Our target is a bacterial 4Fe-4S ferredoxin: MAREAKQVKEKKTAKSTSKRKKVVSIDVFKAWCKGCGICISFCPKEVLAQDEDGHAYPKNLDACIACMQCELRCPDFAITVITEDRLNAGKGGPTHG

Our starting binder is a nanobody of 122 residues: QVQLQESGGGLVQAGGSLRLSCAASGTTSGIVMSGWYRQAPGKERELVASINRYGATRYADSVKGRFTISRDNAKNTVYLQMNSLKPEDTAVYYCAVYRRNPYRPYGLDAYWGQGTQVTVSS

This is the structural model for those sequences.
């Protein structure tokens, strides 16, 4: 069982992060966002900044690599990384007639 | 709580233009993203263009430079301007909006229009 006691960095995590193919948006639900700044601090690409009210917003959306750190670390569940896969998998039916 | 009414589809010759409109009734305060999808017979539905509430736009590679998404917040309407149309653009086009679900972490609810046929003749 010594398979991954070592650092198995990108190889094993890449399988679970294939969604980074296409980021469509990042959205911050201001009703839940407390302005703690955790998501900003942990974003490896400096995508997020604080607005004048102290809430996070996606200032540099094009730099996002869909690492999901902002979602995973938000204690209030206020930030969502919206990928194309997530949109396509969410709802079933087009109203195709 | 969002109803969508699409308009502007139809038959057009290759090289022509169409402008699709998607009027939302209800509130736009919870809408975080709007977009246009298309689905041709026998193909998967694809996202053609999107615009988020911060104004950022995204386009499928197949339509970049030919299609433009825009929004009129005063009319709660999203537009898709389609120029230089090709027979390959023939599909049913669907407007979609995504609204924040305040009861579920990361929750988004999708609302769809009825679909409008766009047919591009060669």
């Amino acid at each position: 069982m010594a398979r991954e006691a070592k650092q198995v960095k990108e190889k094993k995590t890449a399988k679970s992060t294939s969604k980074r193919k296409k980021v469509v948006s990042i959205d911050v639900f201001k009703a839940w966002c407390k302005g703690c700044g955790i998501c900003i601090s942990f974003c490896p690409k400096e995508v997020l900044a604080q607005d004048e009210d102290g809430h996070a917003y996606p200032k540099n959306l094009d730099a996002c690599i869909a690492c999901m750190q902002c979602e995973l670390r938000c204690p209030d569940f206020a930030i969502t990384v919206i990928t194309e896969d997530r949109l396509n998998a969410g709802k079933g039916g087009p109203t195709h007639g | 709580q969002v109803q969508l009414q699409e308009s502007g589809g139809g038959l057009v010759q290759a090289g022509g233009s169409l402008r699709l409109s998607c009027a939302a009734s209800g509130t736009t305060s919870g809408i975080v993203m709007s977009g246009w999808y298309r689905q041709a017979p026998g193909k998967e539905r694809e996202l053609v263009a999107s615009i988020n509430r911060y104004g950022a736009t995204r386009y499928a590679d197949s339509v970049k430079g030919r299609f433009t998404i825009s929004r009129d917040n005063a009319k709660n309407t999203v537009y898709l301007q389609m120029n230089s149309l090709k027979p390959e653009d023939t599909a049913v086009y669907y407007c979609a909006v995504y609204r924040r679900n305040p009861y579920r972490p990361y929750g988004l609810d999708a609302y769809w229009g009825q679909g409008t046929q766009v047919t591009v003749s060669s």

All structures and binding outcomes here are computed predictions, untested by experiment. Numbering is sequential along each chain and follows no antibody scheme.

Let's walk across the site. The nanobody's CDR2 lies along the target stretch from Val23 to Val28, making hydrogen bonds there and salt bridges to target Asp27 and Asp62. CDR1 meets target Val24, Asp27 and Leu87, while CDR3 spreads over target Phe29, Glu71, Phe77, Ile82 and Leu87. Each round tests a mutation against the best design so far, which we call the baseline.

## Round 1: Gly107Tyr

We begin in CDR3 with Gly107Tyr, and the modelled interaction gets weaker. Neither glycine nor tyrosine holds a steady contact with the target, and binder Pro105 even gains packing against target Trp32, so the contacts don't explain the loss. Perhaps the loop needs the backbone freedom of glycine, which stays.

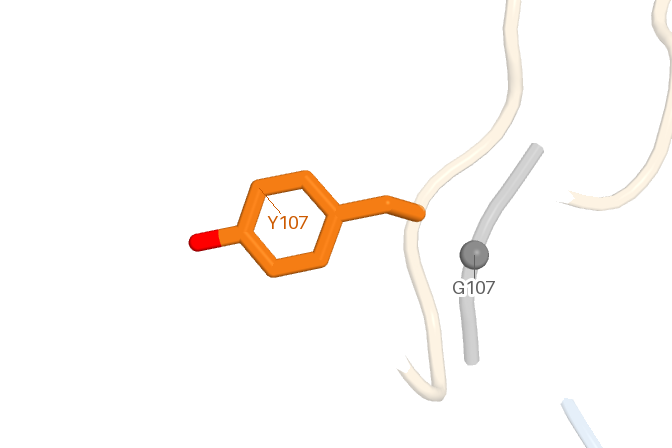
Gly107Tyr, with the old side chain in gray and the new in orange; target residues, blue in the close-ups, are too distant to appear here. The close-ups each come from a single predicted structure, whose polar contacts are dashed; the text follows the consensus of the predictions, so the two can differ.

## Round 2: Tyr106Thr

Next door, Tyr106Thr underperforms in silico. The tyrosine hydrogen-bonds to the backbone of target Glu71 and rests against that residue and Phe77. Threonine only grazes target Glu71 and Thr80. Binder Pro105 again picks up target Trp32, but that apparently cannot make up for the loosened grip, and we keep the tyrosine.

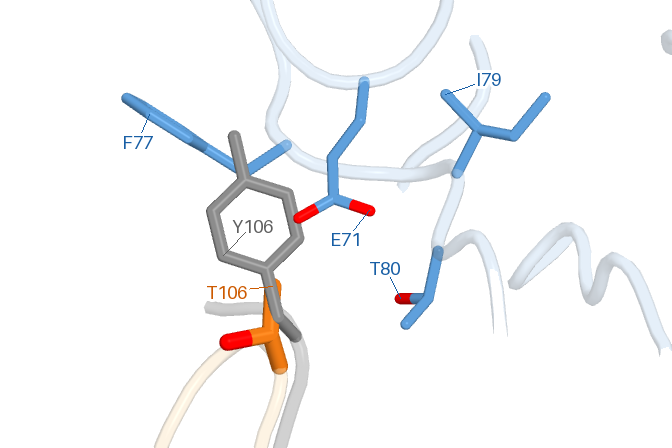
Tyr106Thr beside target Glu71, Phe77, Ile79 and Thr80.

## Round 3: Pro102Glu

Pro102Glu, also in CDR3, leaves the prediction about level. Glutamate lies against target Phe29 just as proline does, plausibly using the nonpolar part of its side chain. That contact doesn't seem to require proline's ring, but with nothing gained, the baseline stands.

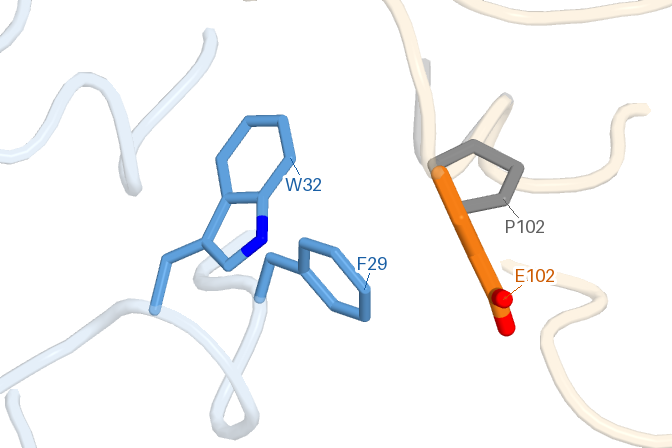
Pro102Glu with target Phe29 and Trp32.

## Round 4: Asp109Tyr

Toward the end of CDR3, Asp109Tyr is predicted to stabilize the complex. Neither residue has a lasting contact with the target. Elsewhere, binder Leu47 gains packing with target Val24, while binder Asn52 and Arg58 lose theirs with target Ser25 and Leu61, respectively. These changes offer no clear explanation, though replacing a charge with an aromatic ring may alter how the loop sits. Tyr109 joins the baseline.

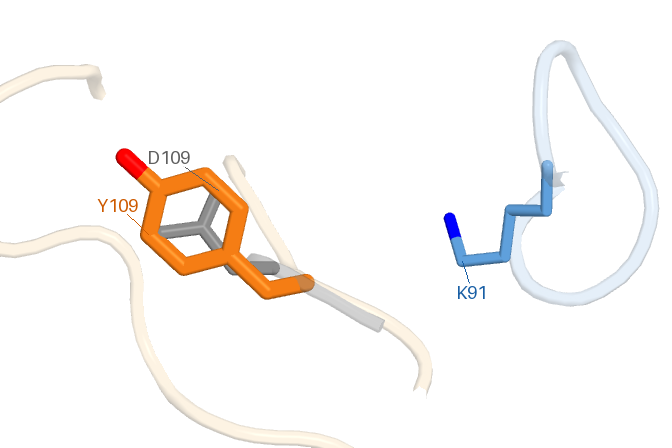
Asp109Tyr with target Lys91.

## Round 5: Pro102Tyr

With Pro102Tyr in CDR3, the modelled interaction gets much weaker. Tyrosine keeps proline's contact with target Phe29 and reaches Trp32 too, but the nanobody shifts on the target. The packing changes of round 4 reverse, and binder Tyr106 comes off target Thr80. Since glutamate is tolerated here, the likely trouble is a bulky ring that fits only by moving the binder. Proline stays.

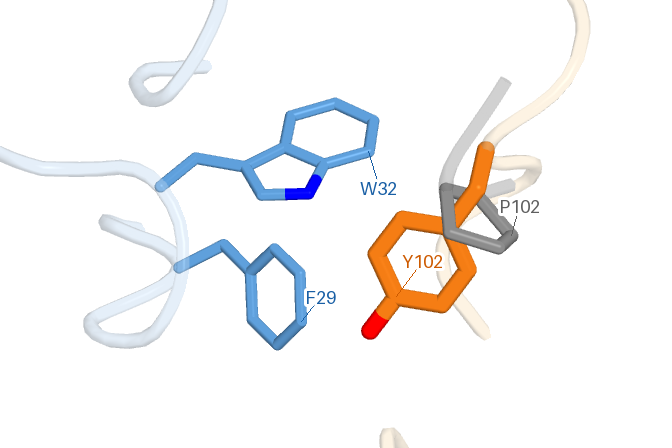
Pro102Tyr with target Phe29 and Trp32, the old binder overlaid on the new pose.

## Round 6: Met33Tyr

Now to CDR1, where Met33Tyr comes out behind in the prediction. Both side chains sit against target Val24 and Leu87. Binder Asn52 and Tyr98 even gain hydrogen bonds to the backbones of those respective residues, although binder Leu47 loses touch with Val24. The contacts give no obvious cause; a rigid ring may suit this hydrophobic patch less well than flexible methionine. We leave the baseline alone.

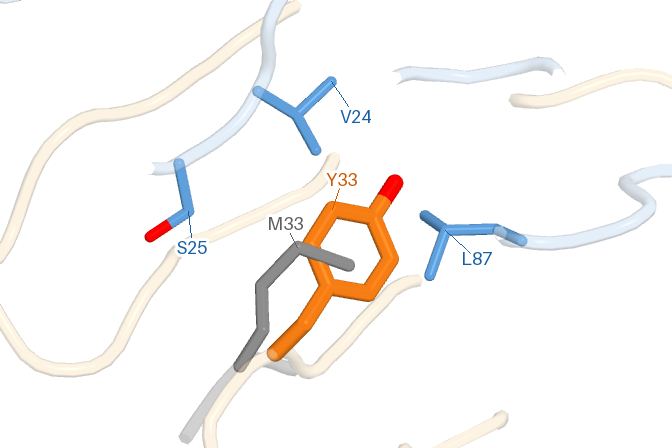
Met33Tyr among target Val24, Ser25 and Leu87.

## Round 7: Tyr106Ser

Back in CDR3, Tyr106Ser is predicted to destabilize the complex severely. In this baseline, tyrosine leans on target Glu71 and Thr80, whereas serine merely brushes them, along with Phe77 and Ile79. Binder Pro102 also loses its contact with target Phe29, suggesting that a poor hold at 106 loosens more of the loop. The mutation is dropped.

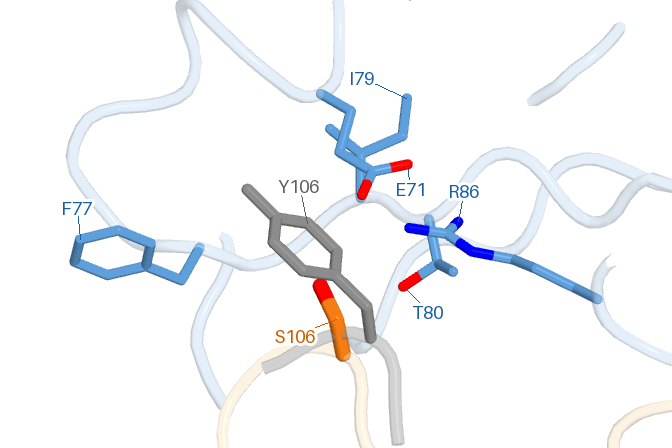
Tyr106Ser with target Glu71, Phe77, Ile79, Thr80 and Arg86.

## Round 8: Met33Val

Met33Val, in CDR1, outperforms the baseline in silico. Valine keeps the contact with target Val24 and trades target Leu87 for Ile82. Around it, the binder's framework Tyr37 gains a hydrogen bond to target Asn88, and binder Asn52 bonds to the backbone of target Val24 and packs against Ser25. Binder Leu47 and Tyr54 give up packing with target Val24 and Tyr57, respectively.

A reasonable inference is that a compact, branched hydrophobic side chain lets the neighboring surfaces settle together. We carry Val33 forward alongside Tyr109.

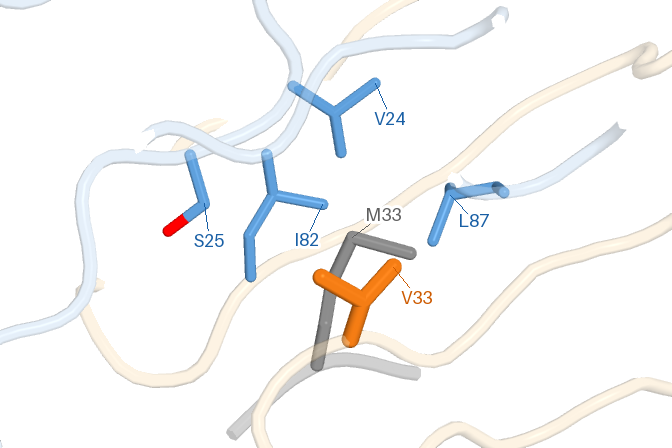
Met33Val among target Val24, Ser25, Ile82 and Leu87.

## Round 9: Arg58Phe

In CDR2, Arg58Phe weakens the modelled interaction. Look at what arginine does on the target: it forms a salt bridge with Asp62, hydrogen-bonds to the backbone of Val23, and lies against Val24 and Leu61. Phenylalanine offers only packing, with target Lys22 and Val24, and binder Asn52 loses its bond to the Val24 backbone. The missing polar contacts probably account for the decline, and arginine remains.

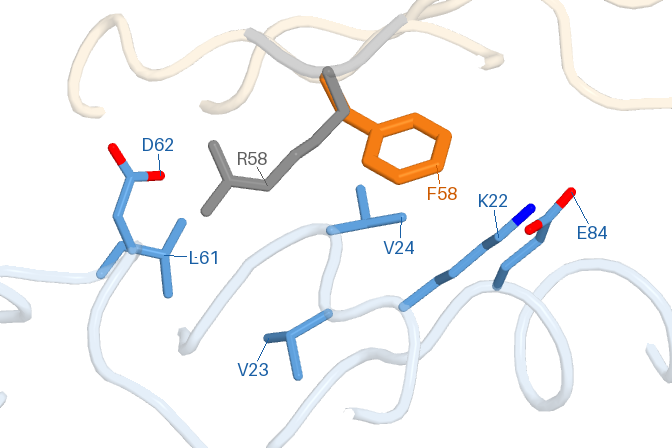
Arg58Phe with target Lys22, Val23, Val24, Leu61, Asp62 and Glu84.

## Round 10: Tyr106Ser

Tyr106Ser returns, now on the baseline carrying Val33, and the prediction is about even. Serine gives up tyrosine's packing with target Glu71 and Thr80 and its bond to the Glu71 backbone, but makes its own hydrogen bond to Glu71. Binder Val32 gains contact with target Ile82, and binder Arg45 and Arg100 bond to the backbones of target Pro94 and Asp27, respectively.

Compare round 7, where the only sequence difference is at binder position 33. A mutation's cost can evidently depend on a residue in another loop. Tyr106 stays.

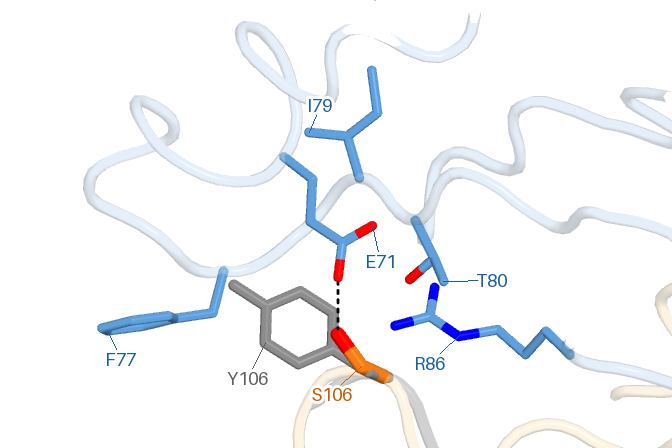
Tyr106Ser near target Glu71, Phe77, Ile79, Thr80 and Arg86.

## Round 11: Tyr98Met

Near the start of CDR3, Tyr98Met falls far behind in the prediction. Methionine retains tyrosine's contact with target Leu87 and adds Ile82, yet the binder changes position. Its Tyr37 swaps the hydrogen bond to target Asn88 for other contacts nearby, its Pro105 leaves target Phe77, and its Tyr106 loses the bond to target Glu71. The tyrosine may brace CDR3 in a way a flexible chain cannot, and we retain it.

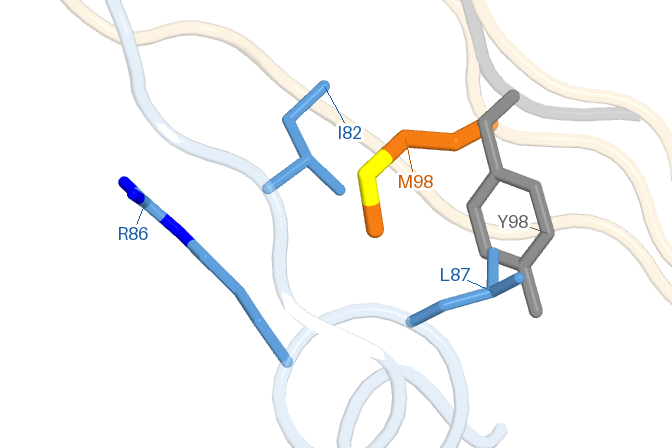
Tyr98Met beside target Ile82, Arg86 and Leu87.

## Round 12: Asn52Asp

Asn52Asp, in CDR2, makes little difference in silico. Aspartate preserves the hydrogen bond and packing with target Ser25 but loses the bond to the backbone of target Val24, consistent with its lack of an amide donor. Binder Tyr54 loses its bond to target Val28 and gains packing with Tyr57, while binder Arg58 slips off target Val24. The net cost appears negligible, and the baseline keeps Asn52.

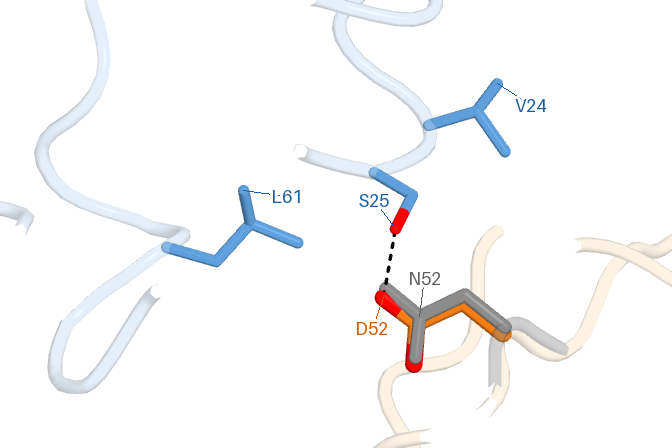
Asn52Asp with target Val24, Ser25 and Leu61.

## Round 13: Asn101Asp

The same exchange in CDR3, Asn101Asp, leaves the modelled interaction essentially unchanged. Neither residue steadily engages the target, which may be why the new charge is tolerated. Binder Arg58 again loses its packing with target Val24 without evident harm. We don't adopt the mutation.

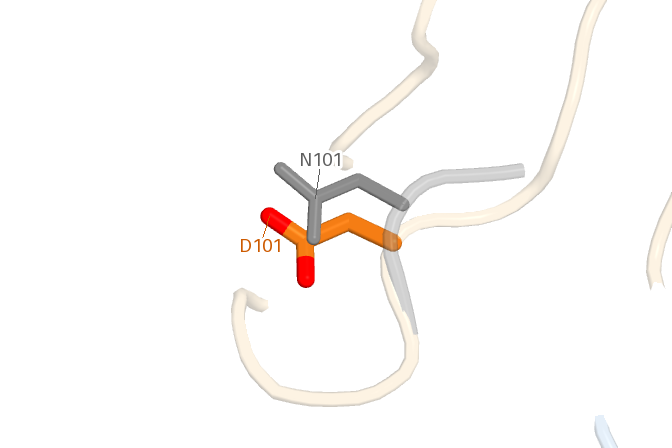
Asn101Asp, with no target residue near enough to draw.

## Round 14: Ala56Thr

Ala56Thr, in CDR2, roughly ties with the baseline in the prediction. Alanine scarcely reaches target Leu61, while the larger threonine settles against it. Binder Val32 gains target Ile82, and binder Arg58 loses its packing with target Val24. An added contact, then, need not bring a predicted benefit. Alanine stays.

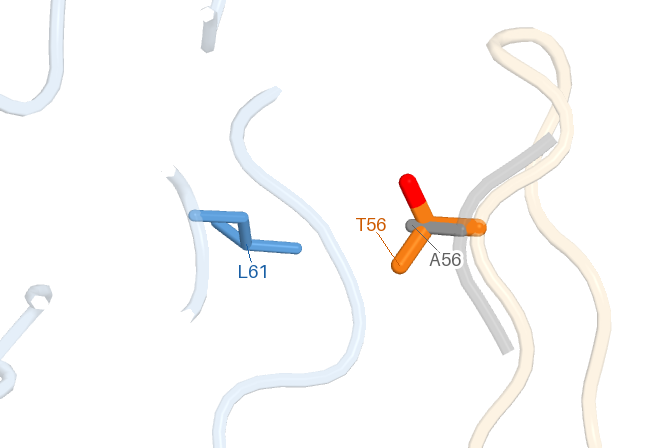
Ala56Thr next to target Leu61.

## Round 15: Tyr106Arg

In CDR3, Tyr106Arg performs on a par with the baseline in silico. Arginine reproduces tyrosine's bond to the backbone of target Glu71 and its packing with Glu71 and Thr80, then adds contact with Phe77 and a salt bridge to Glu71. Why no gain? Possibly the cost of ordering and desolvating a long, charged side chain offsets the attraction. We stay with tyrosine.

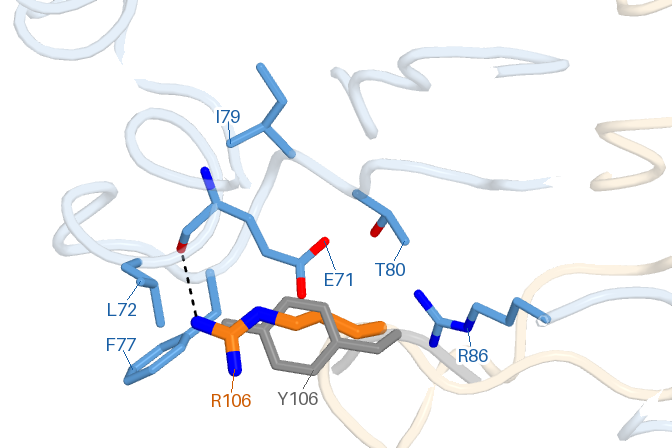
Tyr106Arg with target Glu71, Leu72, Phe77, Ile79, Thr80 and Arg86.

## Round 16: Val33His

Val33His, in CDR1, underperforms in silico by a wide margin. Valine nestles against target Val24 and Ile82, but with histidine the binder cannot be placed reliably, so we have no new contacts to interpret. A polar ring plausibly fits this hydrophobic spot poorly, in keeping with the tyrosine result. Valine remains.

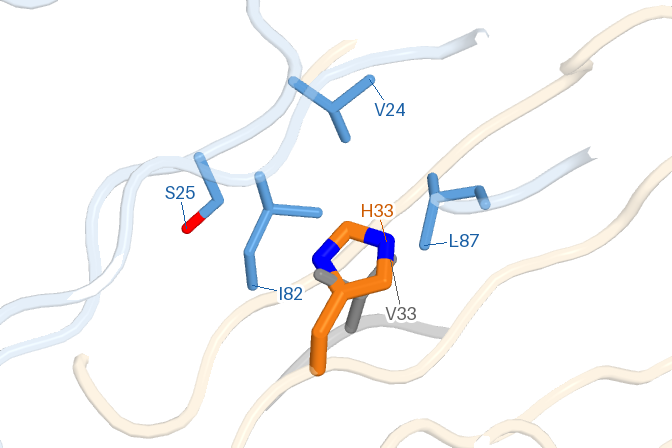
Val33His with target Val24, Ser25, Ile82 and Leu87.

## What this target wants

The best design overall carries Met33Val and Asp109Tyr: QVQLQESGGGLVQAGGSLRLSCAASGTTSGIVVSGWYRQAPGKERELVASINRYGATRYADSVKGRFTISRDNAKNTVYLQMNSLKPEDTAVYYCAVYRRNPYRPYGLYAYWGQGTQVTVSS

It comes out far ahead of the start in the prediction, and its interface is modelled with confidence.

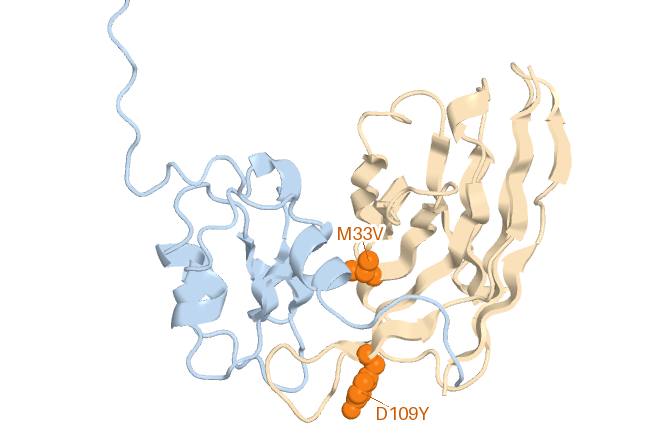
The whole final complex, with the target in pale blue, the binder in pale orange, and the side chains changed by Met33Val and Asp109Tyr as orange spheres.

The predictions favor a compact hydrophobic side chain at binder position 33, facing target Val24 and Ile82, and tyrosine over aspartate at 109, for reasons the contacts leave open. They favor keeping binder Arg58 for its polar links to target Asp62 and Val23, and binder Tyr98 against target Leu87. Binder position 106 seems to need a firm hold on target Glu71. Tyrosine supplies it, and with Val33 present, serine or arginine does about as well.

Binder Arg53, Tyr54, Arg100 and Leu108 also line the modelled interface, though no mutation tests them. Binder positions 52, 56 and 101 accept the modest changes tried, and 102 accepts glutamate, all without predicted gain.

As for what to avoid in the binder, the predictions go against tyrosine or histidine at 33, phenylalanine at 58, methionine at 98, tyrosine at 102 or 107, and short side chains at 106 that leave target Glu71 only loosely held.